Changing a Minibinder on a Bacterial Beta-hydroxyacyl-ACP Dehydratase, Residue by Residue

The surface that this binder covers is a mixed one: a strand lined with greasy side chains, a helix that offers both small nonpolar residues and an acidic one, a loop rich in proline and aromatic rings, and a charged tail. It belongs to a bacterial beta-hydroxyacyl-ACP dehydratase, an enzyme of fatty acid synthesis. The binder is a 79-residue helical minibinder. Every structure and every binding outcome described here is computed, not measured in a laboratory.

Target sequence: MSAHLALQSGNADPVDVRRIDVKSLIPHREPFLLVDALGAYLPGESLDAVKAVSRAEPWFQGHFPDFPVMPGVLVTEALAQTCAMFMALEARRAASPPDPDDIYILLRTEVRNTRPVFPGTLLQLRVDVDERLGEFVHFKVLASQGGKSCVRGRLTVGKASKSKLEQ
Starting binder sequence: MKKELKELFISLIENLFKKYGVSPKSAKKLIKIVKKILKILDEQRVELLILRFKHMAEKLPPNATEKDIRNFVFSVLQI

Modelled complex:
């Protein structure tokens, strides 16, 4: 682990972000903050994260009483939050401060739910930059439990201007 | 039919503006922004925005200012 940090001064290697408070990266808060900790961060490329999935989370009361399953739309939201955290980490490494007029919007979700997500264990979250095309960033995303894919697909993020949206 | 989710989301935002006394001029501008963004989002994303709105709105203080409400709307809309 320490060797990766030392190599970073001359190379594009993984950066240890496990100590970063995820609340410093995005404005979401409990119960709708769906990422508990960060893992490996490869600048420009990818971010790993994890969510502890607990029966105590409010959606399990109704989804479903005898068969608790994390709703697929919330798994997709956890992946979107991981993308937002990746972008916040990228902004911290940029030479110039982020423009406060910029807003990043999730424009498209193209995902498949391949396995149910159960409470009582960790949900592994992985996002990779697939393409950067002008004001768009395309992410390949994967959520898994026990090494098995639960949700996979693509998220498209667009950059917009708050001041131009107001006109 | 499918625009029912978009209309529900707009209604939730309008009720928030009434609750916090957002000026009609500012409310009209913010609703215009929301409508522009909703036009380009798929319906699964709109459902998620409704859930996000409901959970995040509970955290708004009772003395939130108009600026706070504007910032809240953008926080709901962003990734």
């Amino acid at each position: 682990m320490s060797a990766h940090l030392a190599l970073q001064s001359g190379n594009a290697d993984p950066v240890d972000v496990r100590r970063i408070d995820v609340k410093s990266l995005i404005p979401h808060r409990e119960p709708f903050l769906l990422v508990d900790a960060l893992g490996a961060y490869l600048p420009g490329e990818s971010l790993d994260a994890v969510k502890a999935v607990s029966r105590a989370e409010p959606w399990f009361q109704g989804h479903f009483p005898d068969f608790p399953v994390m709703p697929g739309v919330l798994v997709t939201e956890a992946l979107a939050q991981t993308c937002a955290m990746f972008m916040a980490l990228e902004a911290r490494r940029a030479a110039s401060p982020p423009d406060p007029d910029d807003i990043y919007i999730l424009l498209r979700t193209e995902v498949r739910n391949t396995r149910p997500v159960f409470p009582g264990t960790l949900l592994q979250l992985r996002v990779d930059v697939d393409e950067r095309l002008g004001e768009f960033v395309h992410f390949k995303v994967l959520a898994s439990q026990g090494g098995k894919s639960c949700v996979r697909g693509r998220l498209t993020v667009g950059k917009a201007s708050k001041s131009k949206l107001e006109q | 039919m499918k625009k029912e989710l978009k209309e529900l989301f707009i209604s939730l935002i309008e009720n928030l503006f009434k609750k916090y006394g957002v000026s009609p001029k500012s409310a009209k501008k913010l609703i215009k922004i929301v409508k522009k963004i909703l036009k380009i989002l798929d319906e699964q994303r709109v459902e998620l925005l409704i859930l996000r709105f409901k959970h995040m709105a509970e955290k708004l203080p009772p003395n939130a200012t108009e600026k706070d409400i504007r910032n809240f709307v953008f926080s709901v809309l962003q990734i």

On the target, the strand runs through Ile103, Tyr104, Ile105, Leu106, Leu107, Arg108 and Thr109, the helix carries Glu77, Ala80 and Ala84, the loop holds His28, Pro31 and Phe32, and the tail includes Leu165, Glu166 and Gln167. The binder lays its helices 2 and 3 across much of this surface, while helix 4 and the chain end reach Ile103, Tyr104 and the alanines. Each round compares a changed binder with the working design, the best one so far.

Round one changes leucine 77 to tryptophan, in binder helix 4. Binding of the binder after this change is predicted to be much worse than that of the working design. Leu77 only grazes the target's Ile105, and with tryptophan the model no longer places the binder reliably. The much larger ring system probably does not fit in so tight a space. The starting design remains the working design.

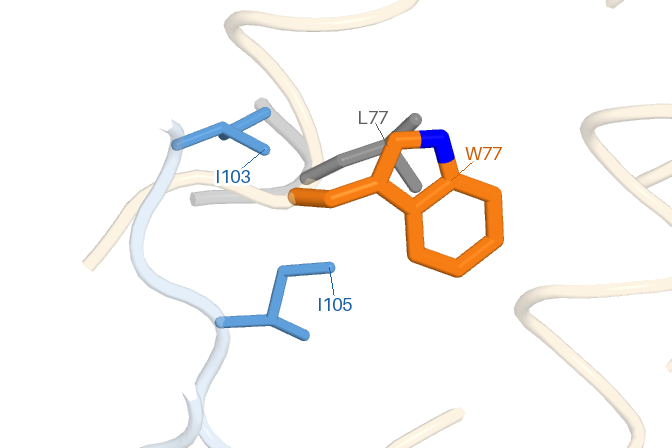
Close-up of leucine 77 to tryptophan, with the old side chain in gray, the new one in orange, and the target's Ile103 and Ile105 in blue. These views use one predicted model apiece and draw its polar contacts as dashes; a bond that most other predictions lack is treated as absent in the text.

Round two changes isoleucine 40 to methionine, in binder helix 2. The methionine variant is predicted to bind the target better. Both side chains rest against the target's Leu107, and the binder's Lys36 now also lies against Leu165. Methionine's longer, more flexible chain may suit this greasy spot. The change is carried forward.

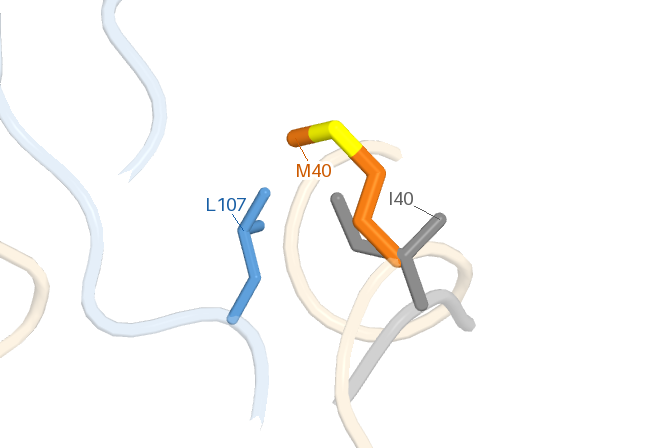
Close-up of isoleucine 40 to methionine beside the target's Leu107.

Round three changes isoleucine 79 to serine, in the loop at the binder's end. The interaction made by the serine variant is predicted to lose a great deal of strength against the working design. Ile79 nestles among the target's Ala80, Ala84, Tyr104, Leu106 and Val157, and its backbone hydrogen-bonds with that of Tyr104. With serine, no dependable placement emerges. A polar hydroxyl is likely a poor match for such nonpolar surroundings. The working design keeps Ile79.

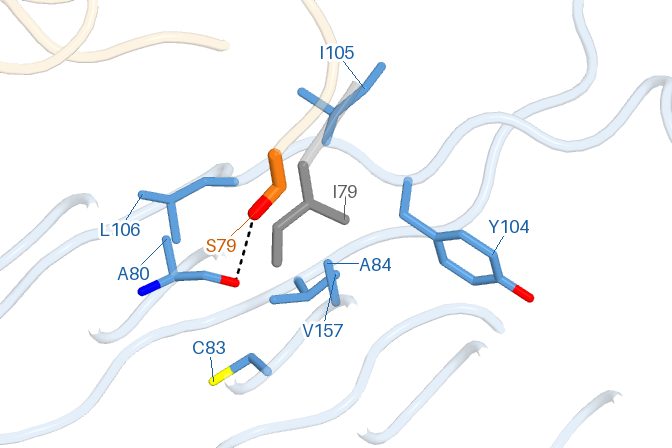
Close-up of isoleucine 79 to serine, with the target's Ala80, Cys83, Ala84, Tyr104, Ile105, Leu106 and Val157.

Round four changes the same residue, isoleucine 79, to glycine. Binding of the binder after this change is predicted to be much worse than that of the working design. Again the model cannot settle on a trustworthy pose. Glycine offers no side chain to the nonpolar pocket and makes the chain more flexible, which together may explain the loss. Ile79 stays.

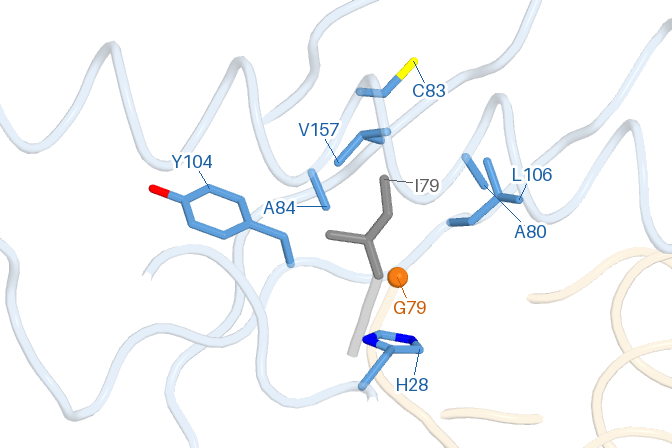
Close-up of isoleucine 79 to glycine, with the target's His28, Ala80, Cys83, Ala84, Tyr104, Leu106 and Val157.

Round five makes three changes: isoleucine 37 to alanine in helix 2, arginine 52 to lysine in helix 3, and serine 75 to alanine in helix 4. The triple variant is predicted to bind the target much worse. Before the changes, the binder's Ile37 covers the target's Ile105 and Leu165, Arg52 forms a salt bridge with Glu77 and lies along His28 and Phe32, and Ser75 lightly meets Pro27. Afterwards the pose is unreliable. Cutting Ile37 down to alanine removes greasy surface, a plausible cost, but the three changes cannot be told apart. None is kept.

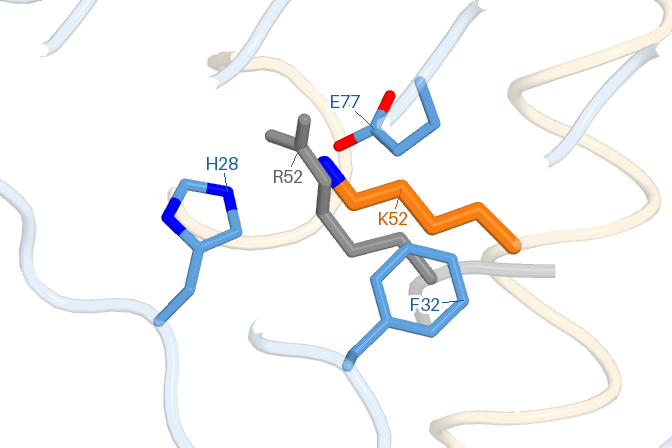
Close-up of arginine 52 to lysine, with the target's His28, Phe32 and Glu77.

Round six changes lysine 36 to histidine, in helix 2. The interaction made by the histidine variant is predicted to keep the strength of the working design. Lys36 hydrogen-bonds to the backbone of the target's Leu165 and Gln167; histidine keeps only the bond to Leu165, along with its packing there. The binder's Lys32 moves against Gln167, which may make up for the loss. With no improvement, Lys36 stays.

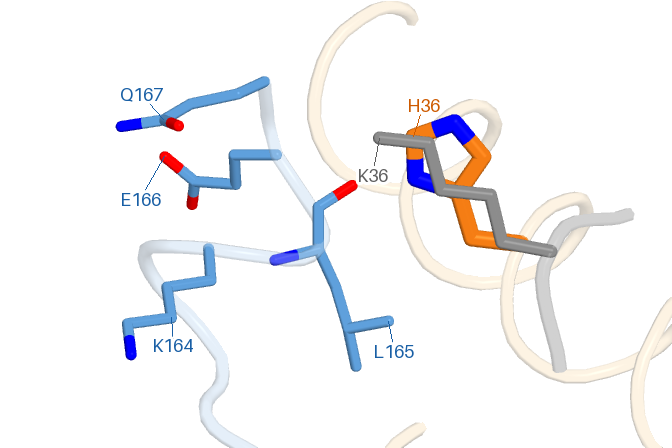
Close-up of lysine 36 to histidine, with the target's Lys164, Leu165, Glu166 and Gln167.

Round seven makes two changes: leucine 41 to valine, in the loop after helix 2, and arginine 45 to alanine, in helix 3. Binding of the binder after this pair is predicted to be better than that of the working design. Val41 still meets the target's Leu107. Ala45 still touches Leu106 but gives up arginine's salt bridge with Glu77 and its hydrogen bond to the backbone of Leu106. The binder's Gln44 and Glu47 gain contact with Thr109 and Val73. Arg52 still pairs with Glu77, which may make losing Arg45 cheaper, though neither change can be credited alone. Both are carried forward.

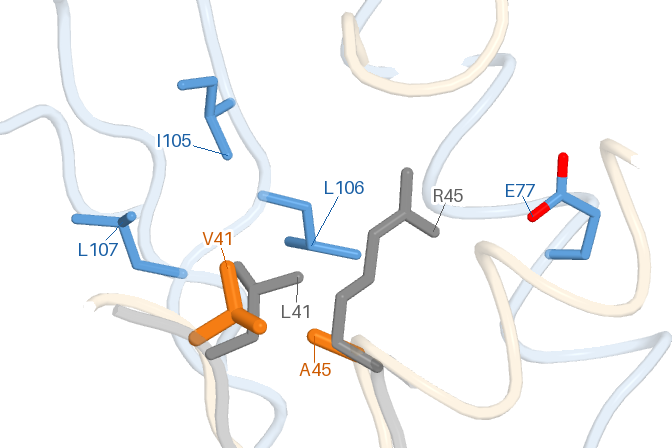
Close-up of leucine 41 to valine and arginine 45 to alanine, with the target's Glu77, Ile105, Leu106 and Leu107.

Round eight changes arginine 52 to lysine, this time alone. The lysine variant is predicted to bind the target better. Arg52 rests on the target's Phe32 and bridges to Glu77; Lys52 touches His28 and Phe32, without a modelled salt bridge. The positive charge remains, but the contacts do not explain the gain. Lys52 joins the working design.

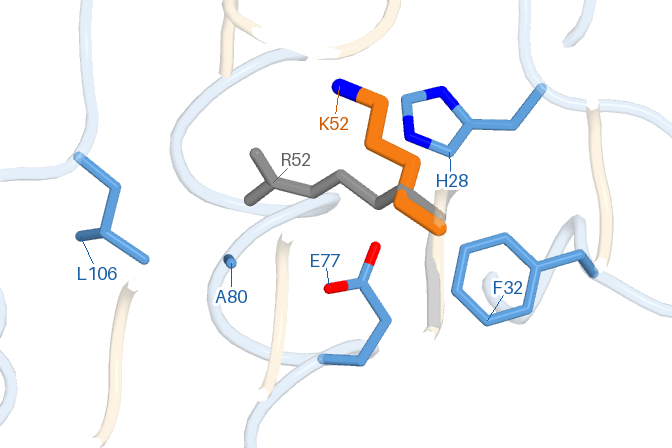
Close-up of arginine 52 to lysine, with the target's His28, Phe32, Glu77, Ala80 and Leu106.

Round nine changes leucine 48 to histidine, in helix 3. The interaction made by the histidine variant is predicted to lose strength against the working design. Leu48 lies on the target's Glu77, while His48 hydrogen-bonds to Glu77 and also reaches Leu106. Elsewhere the binder's Glu47 lets go of Val73 and Lys52 of His28. The new contacts at position 48 look favorable, so they do not explain the result. Leu48 stays.

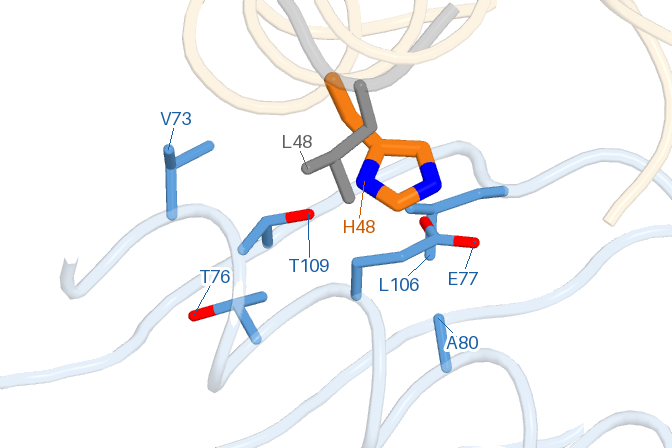
Close-up of leucine 48 to histidine, with the target's Val73, Thr76, Glu77, Ala80, Leu106 and Thr109.

Round ten changes phenylalanine 74 to leucine, in helix 4. Binding of the binder after this change is predicted to be on par with that of the working design. Phe74 covers the target's Ile103 and Lys162, and the smaller leucine only skims them. The binder's Gln78 meanwhile gains packing on Tyr104 and a hydrogen bond to its backbone, a possible compensation. Phe74 stays.

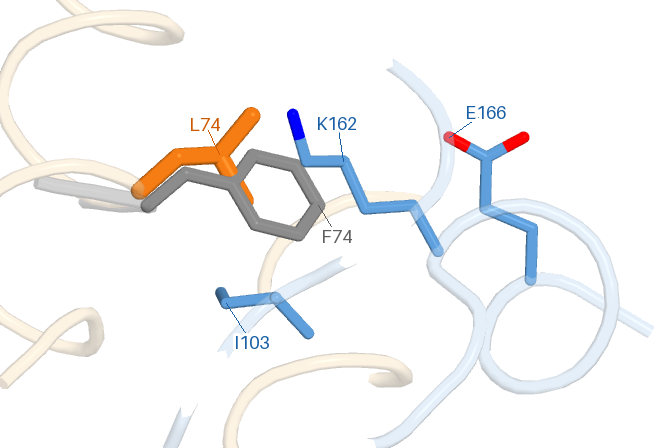
Close-up of phenylalanine 74 to leucine, with the target's Ile103, Lys162 and Glu166.

Round eleven changes leucine 51 to phenylalanine, in helix 3. The phenylalanine variant is predicted to bind the target much worse. Leu51 sits against the target's Phe32 and Val73; Phe51 touches these plus Trp59 and Leu74. Yet the binder's Lys59 loses its hydrogen bond to the backbone of Glu30, and Glu47 and Lys52 lose contacts with Val73 and His28. The bulkier ring may crowd the interface and push neighbors aside. Leu51 stays.

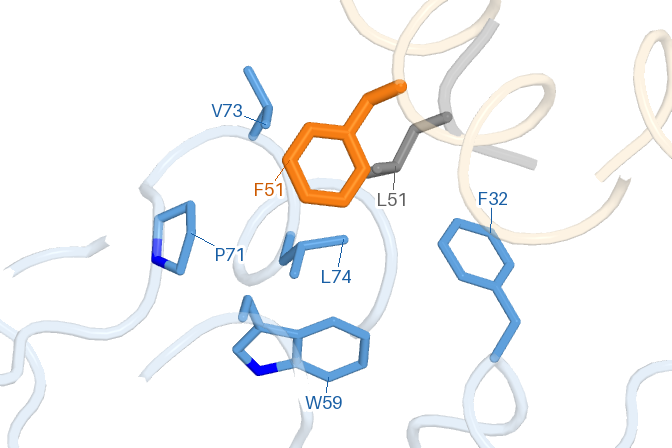
Close-up of leucine 51 to phenylalanine, with the target's Phe32, Trp59, Pro71, Val73 and Leu74.

Round twelve combines leucine 51 to phenylalanine with lysine 36 to leucine. The interaction made by the double variant is predicted to lose much of its strength against the working design. Phe51 again meets the target's Phe32, Val73 and Leu74. Leu36 hardly reaches Leu165 and cannot form lysine's hydrogen bonds to the backbone of Leu165 and Gln167. Phe51 already fares badly alone, so the share due to Leu36 is unclear. Neither change is kept.

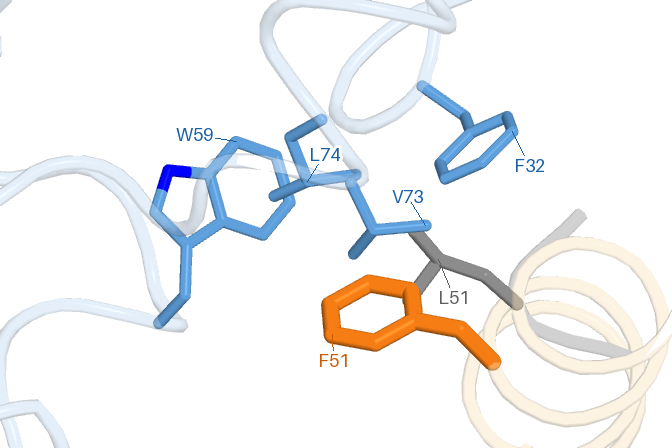
Close-up of leucine 51 to phenylalanine, with the target's Phe32, Trp59, Val73 and Leu74.

Round thirteen makes three changes: valine 41 to arginine, aspartate 42 to threonine, and glutamate 47 to arginine. Binding of the binder after this set is predicted to be much worse than that of the working design. Val41 covers the target's Leu107, Asp42 lies on Arg108 and hydrogen-bonds to the backbones of Leu107 and Thr109, and Glu47 meets Val73. None of this survives in a dependable pose. The set trades negative charge for positive in a region that includes the target's Arg108, so repulsion may contribute, but no single change can be blamed. All three are dropped.

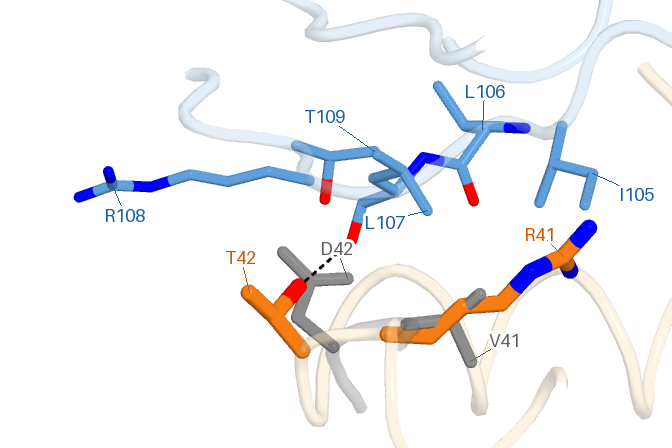
Close-up of valine 41 to arginine and aspartate 42 to threonine, with the target's Ile105, Leu106, Leu107, Arg108 and Thr109.

Round fourteen changes phenylalanine 74 to tyrosine. The tyrosine variant is predicted to bind the target about as well. It keeps the packing on the target's Ile103 and Lys162 and adds a hydrogen bond to Glu166. That bond's benefit may be offset by the cost of taking a polar hydroxyl out of water. Phe74 stays.

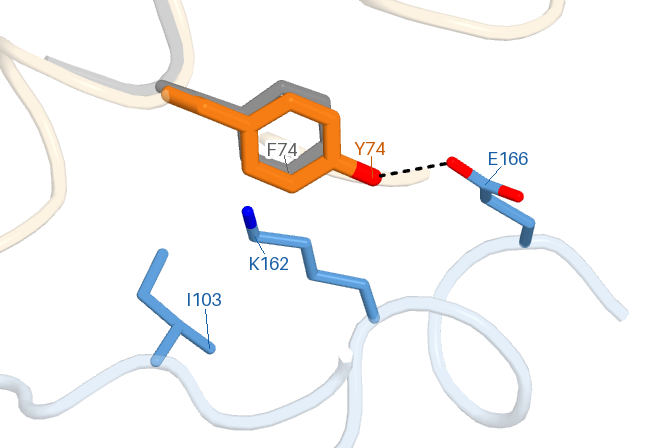
Close-up of phenylalanine 74 to tyrosine, with the target's Ile103, Lys162 and Glu166.

Round fifteen changes arginine 70 to aspartate, in helix 4. The interaction made by the aspartate variant is predicted to keep the strength of the working design. Arg70 forms a salt bridge with the target's Glu166; Asp70, carrying the opposite charge, finds no lasting partner. That salt bridge probably contributes little overall. Arg70 stays.

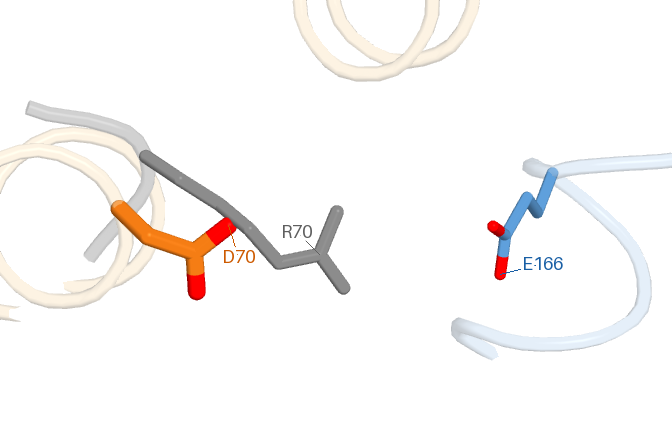
Close-up of arginine 70 to aspartate beside the target's Glu166.

Round sixteen makes three changes in helix 3: glutamine 44 to alanine, leucine 48 to histidine, and lysine 59 to leucine. Binding of the binder after this set is predicted to be better than that of the working design. Ala44 still touches the target's Thr109 but loses glutamine's hydrogen bond to it. His48 hydrogen-bonds to Glu77 and lies against Val73, Thr76 and Leu106. Leu59 trades lysine's hydrogen bond to the backbone of Glu30 for packing on Pro31, Phe32 and Pro58, and Lys52 now bridges to Glu77. A greasy side chain at 59 plausibly suits that nonpolar patch. His48 alone fares worse in round nine, so its partners seem to matter, but their shares remain unknown. All three are carried forward.

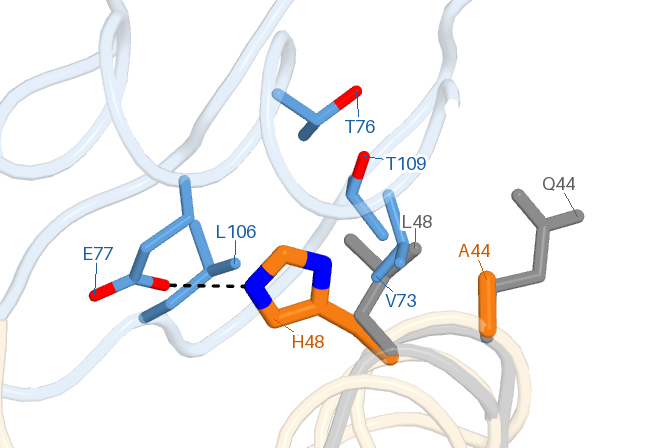
Close-up of glutamine 44 to alanine and leucine 48 to histidine, the old binder laid onto the new pose, with the target's Val73, Thr76, Glu77, Leu106 and Thr109.

Round seventeen makes two changes: leucine 59 to isoleucine and isoleucine 79 to alanine. The double variant is predicted to bind the target about as well. Ile59 keeps the contacts with the target's Pro31, Phe32 and Pro58. Ala79 keeps its backbone hydrogen bond with Tyr104 but, of the old packing, only that on Ala80. Alanine is small yet still nonpolar, which may be enough here, although one change could be masking the other. Neither is adopted.

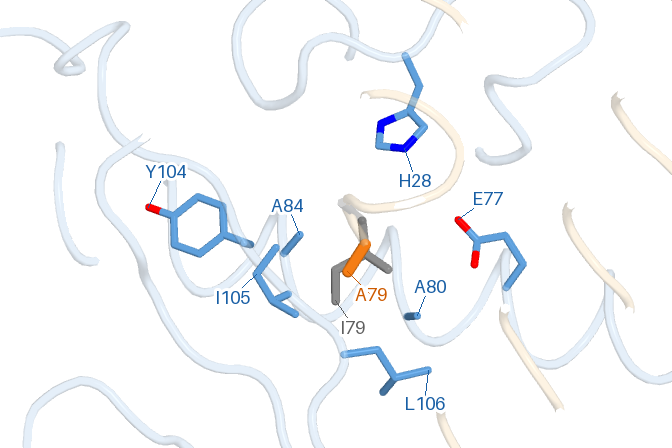
Close-up of isoleucine 79 to alanine, with the target's His28, Glu77, Ala80, Ala84, Tyr104, Ile105 and Leu106.

The best design overall is therefore the one from round sixteen. It carries Met40, Val41, Ala44, Ala45, His48, Lys52 and Leu59, and is predicted to bind far better than the starting design.

Final binder sequence: MKKELKELFISLIENLFKKYGVSPKSAKKLIKIVKKILKMVDEAAVEHLILKFKHMAELLPPNATEKDIRNFVFSVLQI

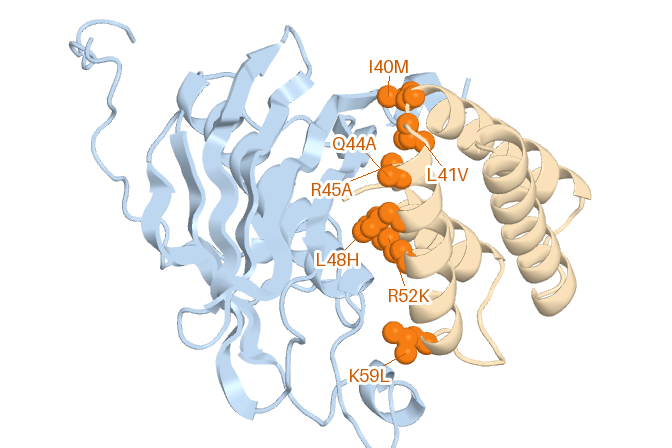
The whole final complex, with the target in pale blue, the binder in pale orange, and the side chains that differ from the start as orange spheres.

What this target wants, as far as the predictions show, is a greasy core with well-placed polar contacts around it. Along the strand, the binder's positions 37, 40 and 41 meet Ile105 and Leu107 with nonpolar side chains, and methionine is favored over isoleucine at 40. Position 79 favors a nonpolar side chain beside Ala80 and Tyr104: serine and glycine are predicted to be costly, while alanine is tolerated, at least alongside Ile59. Position 51 favors leucine over phenylalanine, and position 77 leucine over tryptophan, so extra bulk is best avoided at both. Position 59 appears to suit leucine or isoleucine against the proline and phenylalanine patch, though neither is tested alone.

Around that core, lysine at 52 is favored over arginine when changed alone, facing Glu77. Histidine at 48 is favored only in company with Ala44 and Leu59. Position 36 accepts lysine or histidine, both able to hydrogen-bond to the target's tail. Asp42 sits well beside Arg108, and piling positive charge around it looks risky, though that rests on a combined change. Positions 70 and 74 are forgiving, which makes them weak places to look for large predicted gains.